The binder covers a broad, mostly helical surface on an HTH-type transcriptional regulator from Fulvivirga. Aromatic and aliphatic side chains line much of it, with threonines and a few positive charges among them.

The target sequence: MQFDEAKEEFIKNWGALGTSWGINKTVAQIFALLMISPRELSVEEIMEELQISRGNVSMNLRTLIDWGLVYKTTHKGERKEYFYCERDIWAVTRKVAEVRKNREIQPVVKVLEQVSQLEGKETEETKEFKRVMNELLEVVRTTDQTLTYFINSDRTWVSKTILEFLKNKKG

The starting design, a two-helix minibinder of 72 residues: NKDSIIEILKFLISEMKFPIEFQESLVKIYKKMIESDDSDEYEDIYDEAKDSLDELKDFYDELIEMLDEIEN

Predicted complex (target, then binder):
């Protein structure tokens, strides 16, 4: 298999795998392209490699930059912008974990906050409902804060903290 | 509390699957790049990718062990 064929297959497969992980196909393909490229790429180079429009590239690059996975640079004496990706896989892992946590947990928090503020005549049923919803909201908020803390913590510290907890539990 | 630690471990284990699969694919493609080109540029990247994959797998295995211990 020639290199160009292997490159195309890798990018195609990562587009599909990204979708299975809930990541936009083009976002995953741009990231994969940047990871296997030995140098930073311009928008025009990404357009050519992926055969997509400038608007599509620019939109998905913005997503990757907002996630902290892609960086923008320029060369001395040039106005043209070039892009490269985060290559520290641990930093990538943390940033992807944060994006997924926010996507999965924040909507639940919003719904629970809304339903805990129900208006209308208070009955014993609505009081009990609000009480239960507020208890769930507290659990979800605590979980969200704890996950955010661990995601942004050093890997060694995370392992040590969990191990210390397990030691206290098992004895 | 115990339920919170279990949920944190399950979340971290789930999140490790993506970078492991990605890094496994990178190792494969870098190996093919070396085979198709005599450039030394890809050899260093390949070695780094393999080392990173080993680190990811070690941490994943550690998380699995921690979860098994707390659930038993």
């Amino acid at each position: 298999m020639q290199f160009d064929e292997a490159k195309e297959e890798f990018i195609k497969n990562w587009g599909a795998l990204g979708t299975s992980w809930g990541i936009n196909k083009t976002v995953a393909q741009i990231f994969a392209l940047l990871m296997i490229s030995p140098r930073e790429l311009s928008v025009e180079e990404i357009m050519e490699e992926l055969q997509i429009s400038r608007g599509n590239v620019s939109m998905n690059l913005r997503t990757l930059i907002d996630w902290g996975l892609v960086y923008k640079t320029t060369h001395k004496g040039e106005r043209k912008e070039y892009f490269y990706c985060e290559r520290d896989i641990w930093a990538v892992t943390r940033k992807v974990a944060e994006v997924r946590k926010n996507r999965e947990i924040q909507p639940v928090v919003k719904v629970l906050e809304q339903v805990s503020q129900l208006e209308g005549k208070e009955t014993e049923e609505t009081k009990e409902f609000k009480r239960v919803m507020n208890e769930l909201l507290e659990v979800v908020r605590t979980t969200d804060q704890t996950l955010t803390y661990f995601i942004n913590s050093d890997r060694t510290w995370v392992s040590k903290t969990i191990l210390e907890f397990l030691k206290n539990k098992k004895g | 509390n115990k339920d919170s630690i279990i949920e944190i471990l399950k979340f971290l284990i789930s999140e490790m699957k993506f970078p492991i699969e990605f890094q496994e694919s990178l190792v494969k493609i870098y190996k093919k790049m070396i085979e198709s080109d005599d450039s030394d540029e890809y050899e260093d990247i390949y070695d780094e990718a393999k080392d990173s994959l080993d680190e990811l797998k070690d941490f994943y295995d550690e998380l699995i062990e921690m979860l098994d211990e707390i659930e038993n």

Every effect described here rests on how a predicted interface is rated, so structures and outcomes alike are computed, not measured. Substitutions always refer to the binder, and each variant is made from the running best, initially the starting design.

F22Y/Y30H/Y42R is predicted to weaken binding. In the starting design, the binder's F22 sits among target F10, W14, F31 and M35, Y30 hydrogen-bonds to the backbone of M35, and Y42 grazes target F3 and P38. Extra polarity may suit these greasy surroundings poorly, but the variant cannot be placed reliably on the target, so its contacts are unknown.

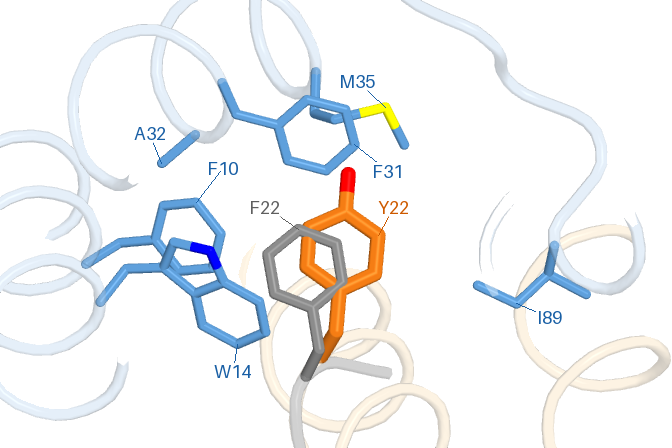
F22Y, with the old side chain gray, the new one orange, and target residues including F10, W14, F31 and M35 blue. The close-ups each come from a single predicted structure, whose polar contacts are dashed; the discussion ignores those that don't recur across predictions.

M33G is predicted to strengthen binding greatly and becomes the running best. The methionine, late in the first helix, rested against target F3, which glycine hardly reaches. The binder's K32 and S36 now meet F3 instead, and its D38 reaches target P38, although contacts with target R100 and R155 loosen. Removing the side chain probably lets the neighboring loop settle closer.

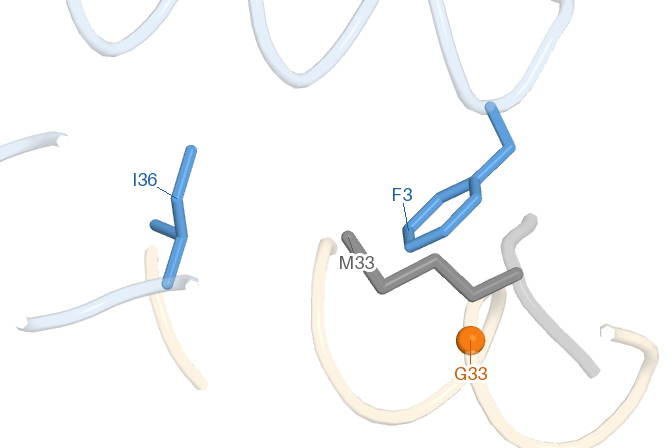
M33G beside target F3 and I36.

I8Q/F18M/I29V is computed to be favorable, and all three substitutions are carried forward. On the target, position 8 still meets T146 and position 29 still meets F10 and I36, while position 18 keeps W14 and W21 but gives up L17 and V96. Elsewhere, binder L12 gains target T146 and binder F59 regains R155. The benefit may come from a small adjustment in overall fit.

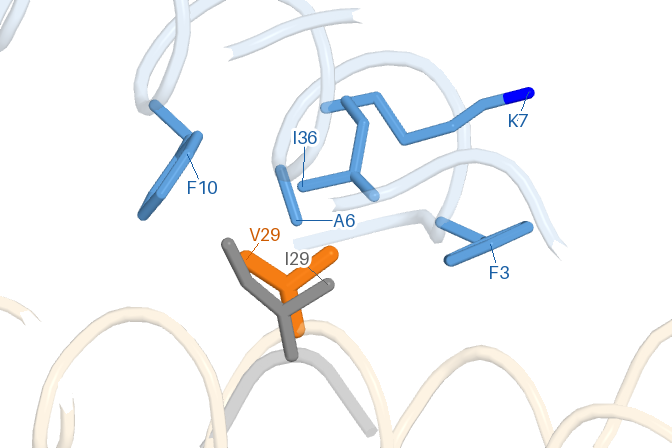
I29V among target F3, A6, K7, F10 and I36.

L26V/K32I/L56M leaves predicted binding about the same and is not kept. Valine loses target I36, and methionine preserves leucine's contacts with target I89 and W90. I32 rests on target F3, giving up lysine's contact with A6 and hydrogen bond to the M1 backbone. Gains and losses may simply cancel.

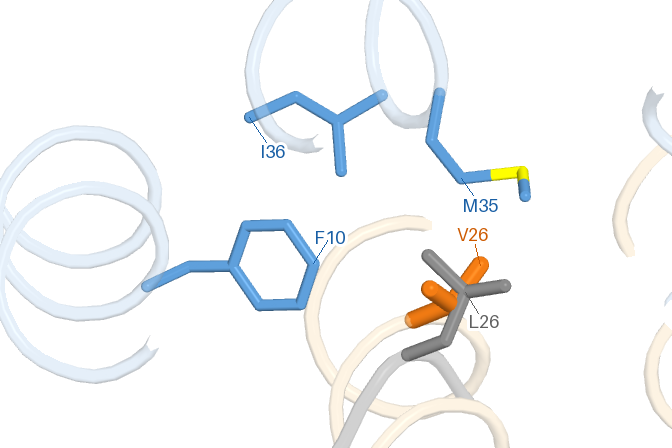
L26V next to target F10, M35 and I36.

With L9E/V29M/K32Y, the design is expected to be a weaker binder. Glutamate loses the hydrophobic contact that L9 made with target I162. The larger M29 and Y32 both reach target F3, but the binder's loop residues S36 and D38 let go, breaking a salt bridge to target R39. Either the new charge or crowding near the loop could be responsible.

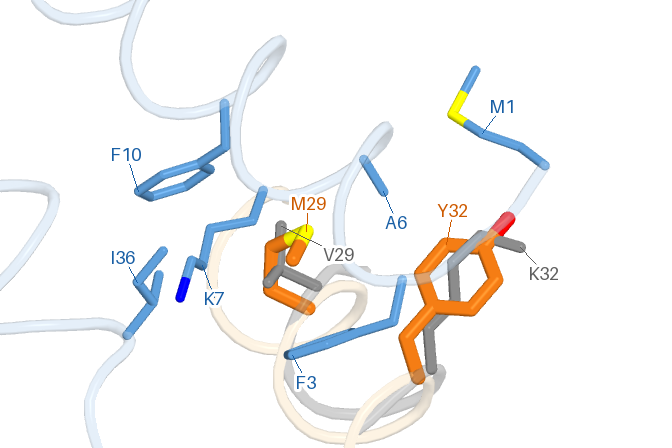
V29M and K32Y with target M1, F3, A6, K7, F10 and I36.

E21S/L56H/E62P is computed to be unfavorable. Position 21 only brushes target W14 either way. In the second helix, histidine keeps target W90 but loses I89, and proline removes the hydrogen bond from E62 to target S159. Proline also lacks the backbone NH that a helix relies on, so it may distort this stretch.

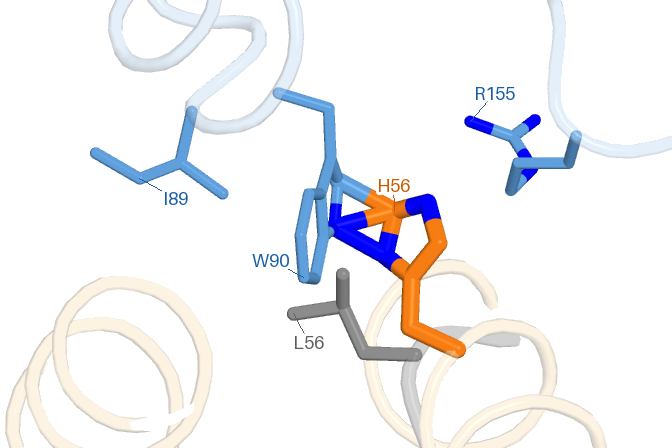
L56H near target I89, W90 and R155.

G33K, on its own, is predicted to weaken binding. Lysine makes fuller contact with target F3 than glycine does, yet binder S36 loses F3, and binder D38 loses target P38 and R39. This suggests that a long side chain here props the loop away from the target.

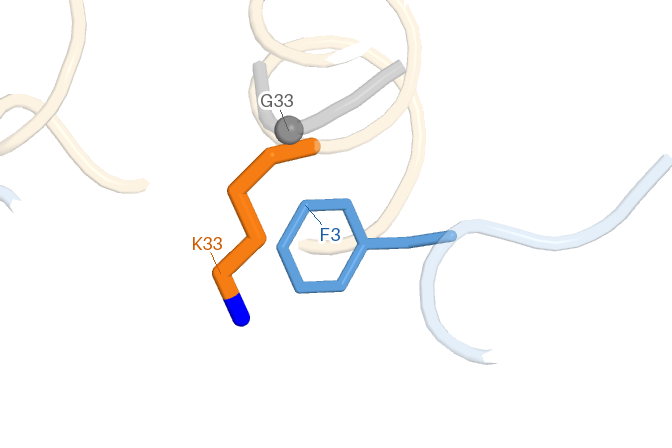
G33K beside target F3.

E7I/L26V/I45L is expected to give a stronger binder and becomes the running best. I7 lightly touches target V139, where glutamate had no lasting contact. V26 keeps target F10 and M35 while losing I36, and position 45 stays against target R87. These small shifts do not clearly explain the gain, and L26V has also appeared in a variant with no net effect.

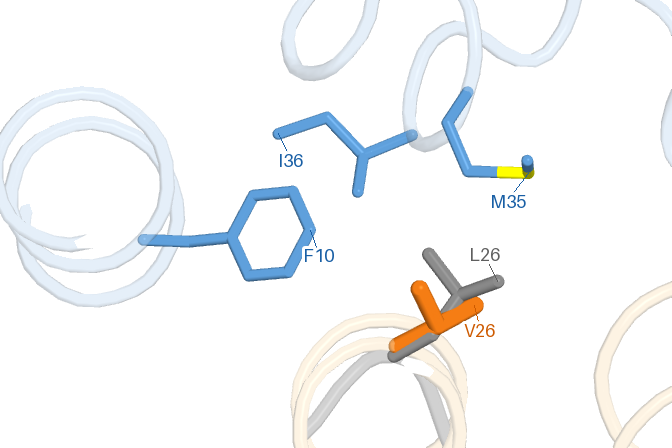
L26V with target F10, M35 and I36 around it.

S4R/D51K/M66Q is computed to be roughly neutral, so the running best stands. R4 adds a salt bridge to target E138 and hydrogen bonds to T142 and Q145, while position 51 stays off the interface. Q66 leaves target S159 and I162 for K167. The new polar bonds may be offset by hydrophobic contacts lost around target I162 and F165.

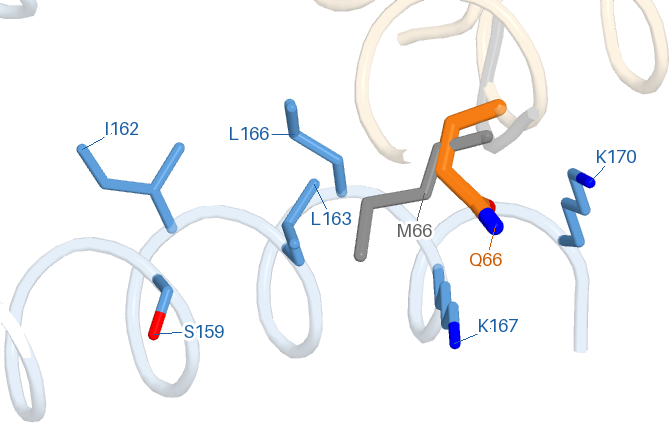
M66Q along target S159, I162, L163, L166, K167 and K170.

For M18A/G33M/M66W, the prediction is weaker binding. Alanine retains target W21 but no longer reaches W14, and tryptophan trades target S159 for L163 while keeping I162. The restored M33 lies against target F3 and I36, and binder S36 and D38 lose their packing, consistent with bulk at 33 displacing the loop.

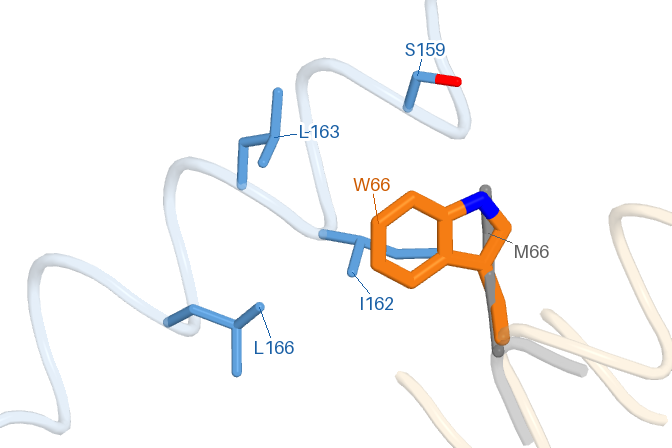
M66W near target S159, I162, L163 and L166.

G33K, now made on the newer running best, is again computed to be unfavorable. Lysine engages target F3 as binder S36 loses it, and binder Y30 no longer rests against target M35. As before, direct contact from position 33 seems worth less than the contacts it displaces.

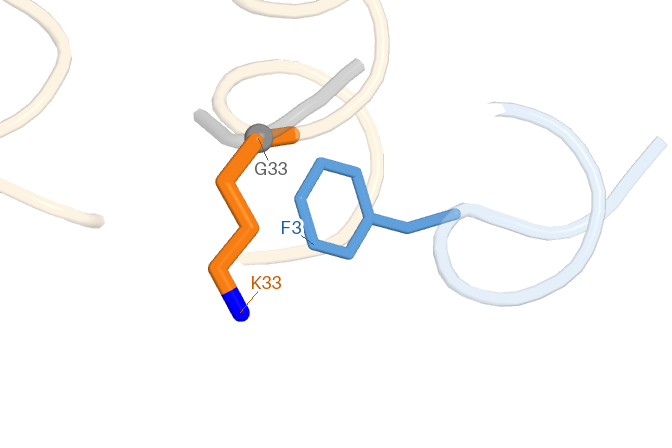
G33K and the target's F3.

F11I/Y42V/L45W is expected to make a weaker binder. I11 keeps phenylalanine's partners, target T143, T146 and L147, and W45 shifts from target R87 to P38. The clearest loss is at 42, where tyrosine lay against target F3 and P38 and hydrogen-bonded to the I36 backbone. Valine does none of this, a plausible though unisolated cause.

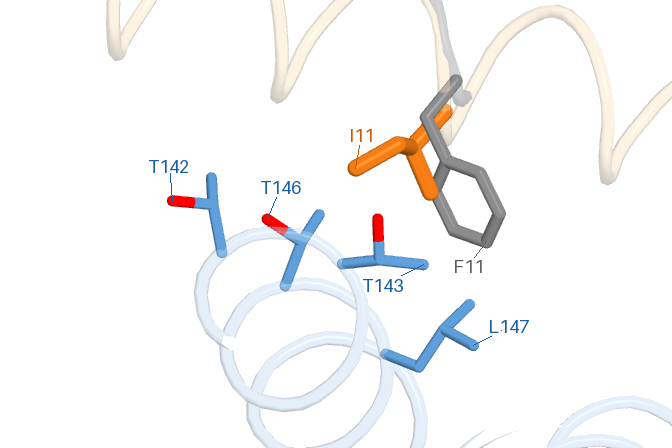
F11I facing target T142, T143, T146 and L147.

I7M/F11L/L12K is predicted to weaken binding. M7 drifts from target V139, and L11 keeps only target L147. K12 exchanges leucine's packing against target T146 and V158 for a hydrogen bond to the F150 backbone, and binder E15 loses its salt bridge to target R100. The new bond probably cannot repay the lost coverage.

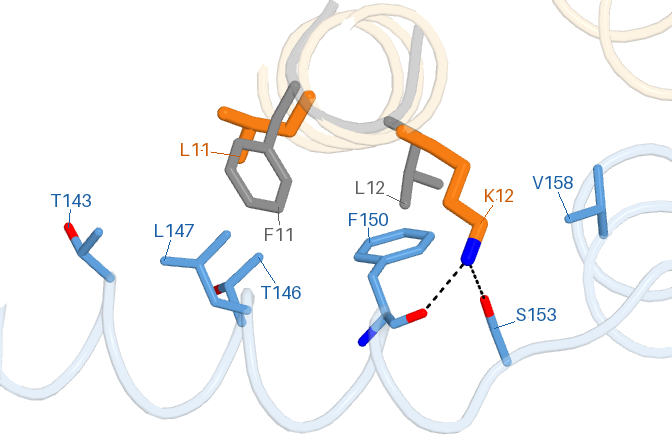
F11L and L12K among target T143, T146, L147, F150 and V158.

V29E/D38T/L63Y is computed to be strongly unfavorable. E29 puts a carboxylate against the target's nonpolar A6, F10 and I36, where shedding water is likely to be costly. T38 loses aspartate's contact with target P38 and its salt bridge to R39. Y63 sits more firmly on target V158 than leucine did, apparently without compensating.

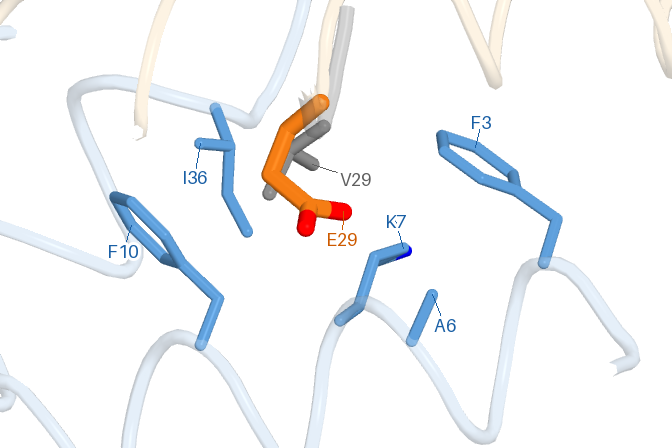
V29E amid target F3, A6, K7, F10 and I36.

Y42N/L56I/E69Q is expected to be a much weaker binder. I56 still meets target I89 and W90, and Q69 gives up only faint contacts with target L166 and K169. N42 loses all of tyrosine's interactions, and binder D38 comes away from target P38 and R39. Every variant replacing Y42 fares worse, which suggests an anchoring role, although it is never changed alone.

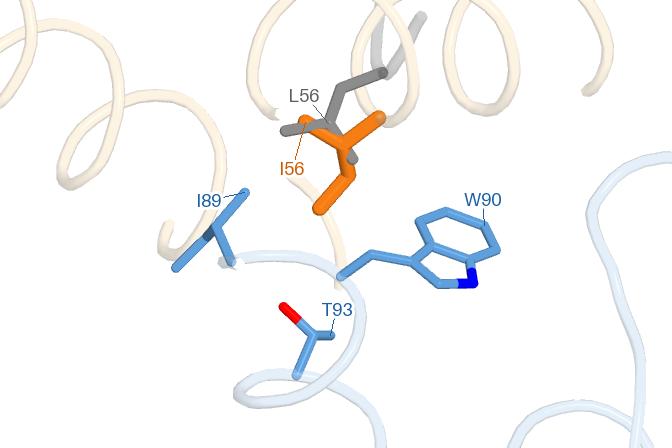
L56I beside target I89, W90 and T93.

The best design overall carries E7I/I8Q/F18M/L26V/I29V/M33G/I45L. Its interface is modelled with confidence, and it is predicted to bind much more strongly than the starting design.

Its sequence: NKDSIIIQLKFLISEMKMPIEFQESVVKVYKKGIESDDSDEYEDLYDEAKDSLDELKDFYDELIEMLDEIEN

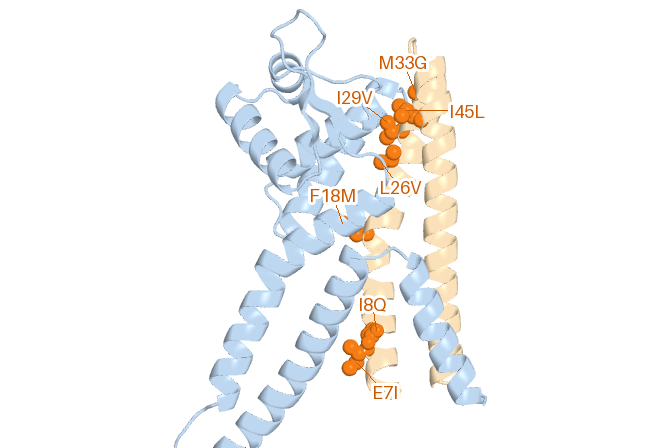
The final complex, with the target pale blue, the binder pale orange, and side chains that differ from the start as orange spheres.

The predictions favor a binder with a largely hydrophobic face on its first helix: M18, F22, V26 and V29 cover the patch formed by target F10, W14, W21, M35 and I36, while the binder's F11 and L12 cover the region around target T146. On the second helix, nonpolar L56 and F59 meet target W90. Polar links complete the interface, from binder E15 to target R100, D38 to R39 and E62 to S159, and from the tyrosines at 30 and 42 to the target backbone.

The best-supported preference is glycine at binder position 33, which appears to let the loop reach target F3 and P38, so long side chains there are best avoided. More tentatively, since these substitutions came in groups, the predictions disfavor charges at binder positions 9, 12 and 29, proline at 62, and the loss of tyrosine at 42.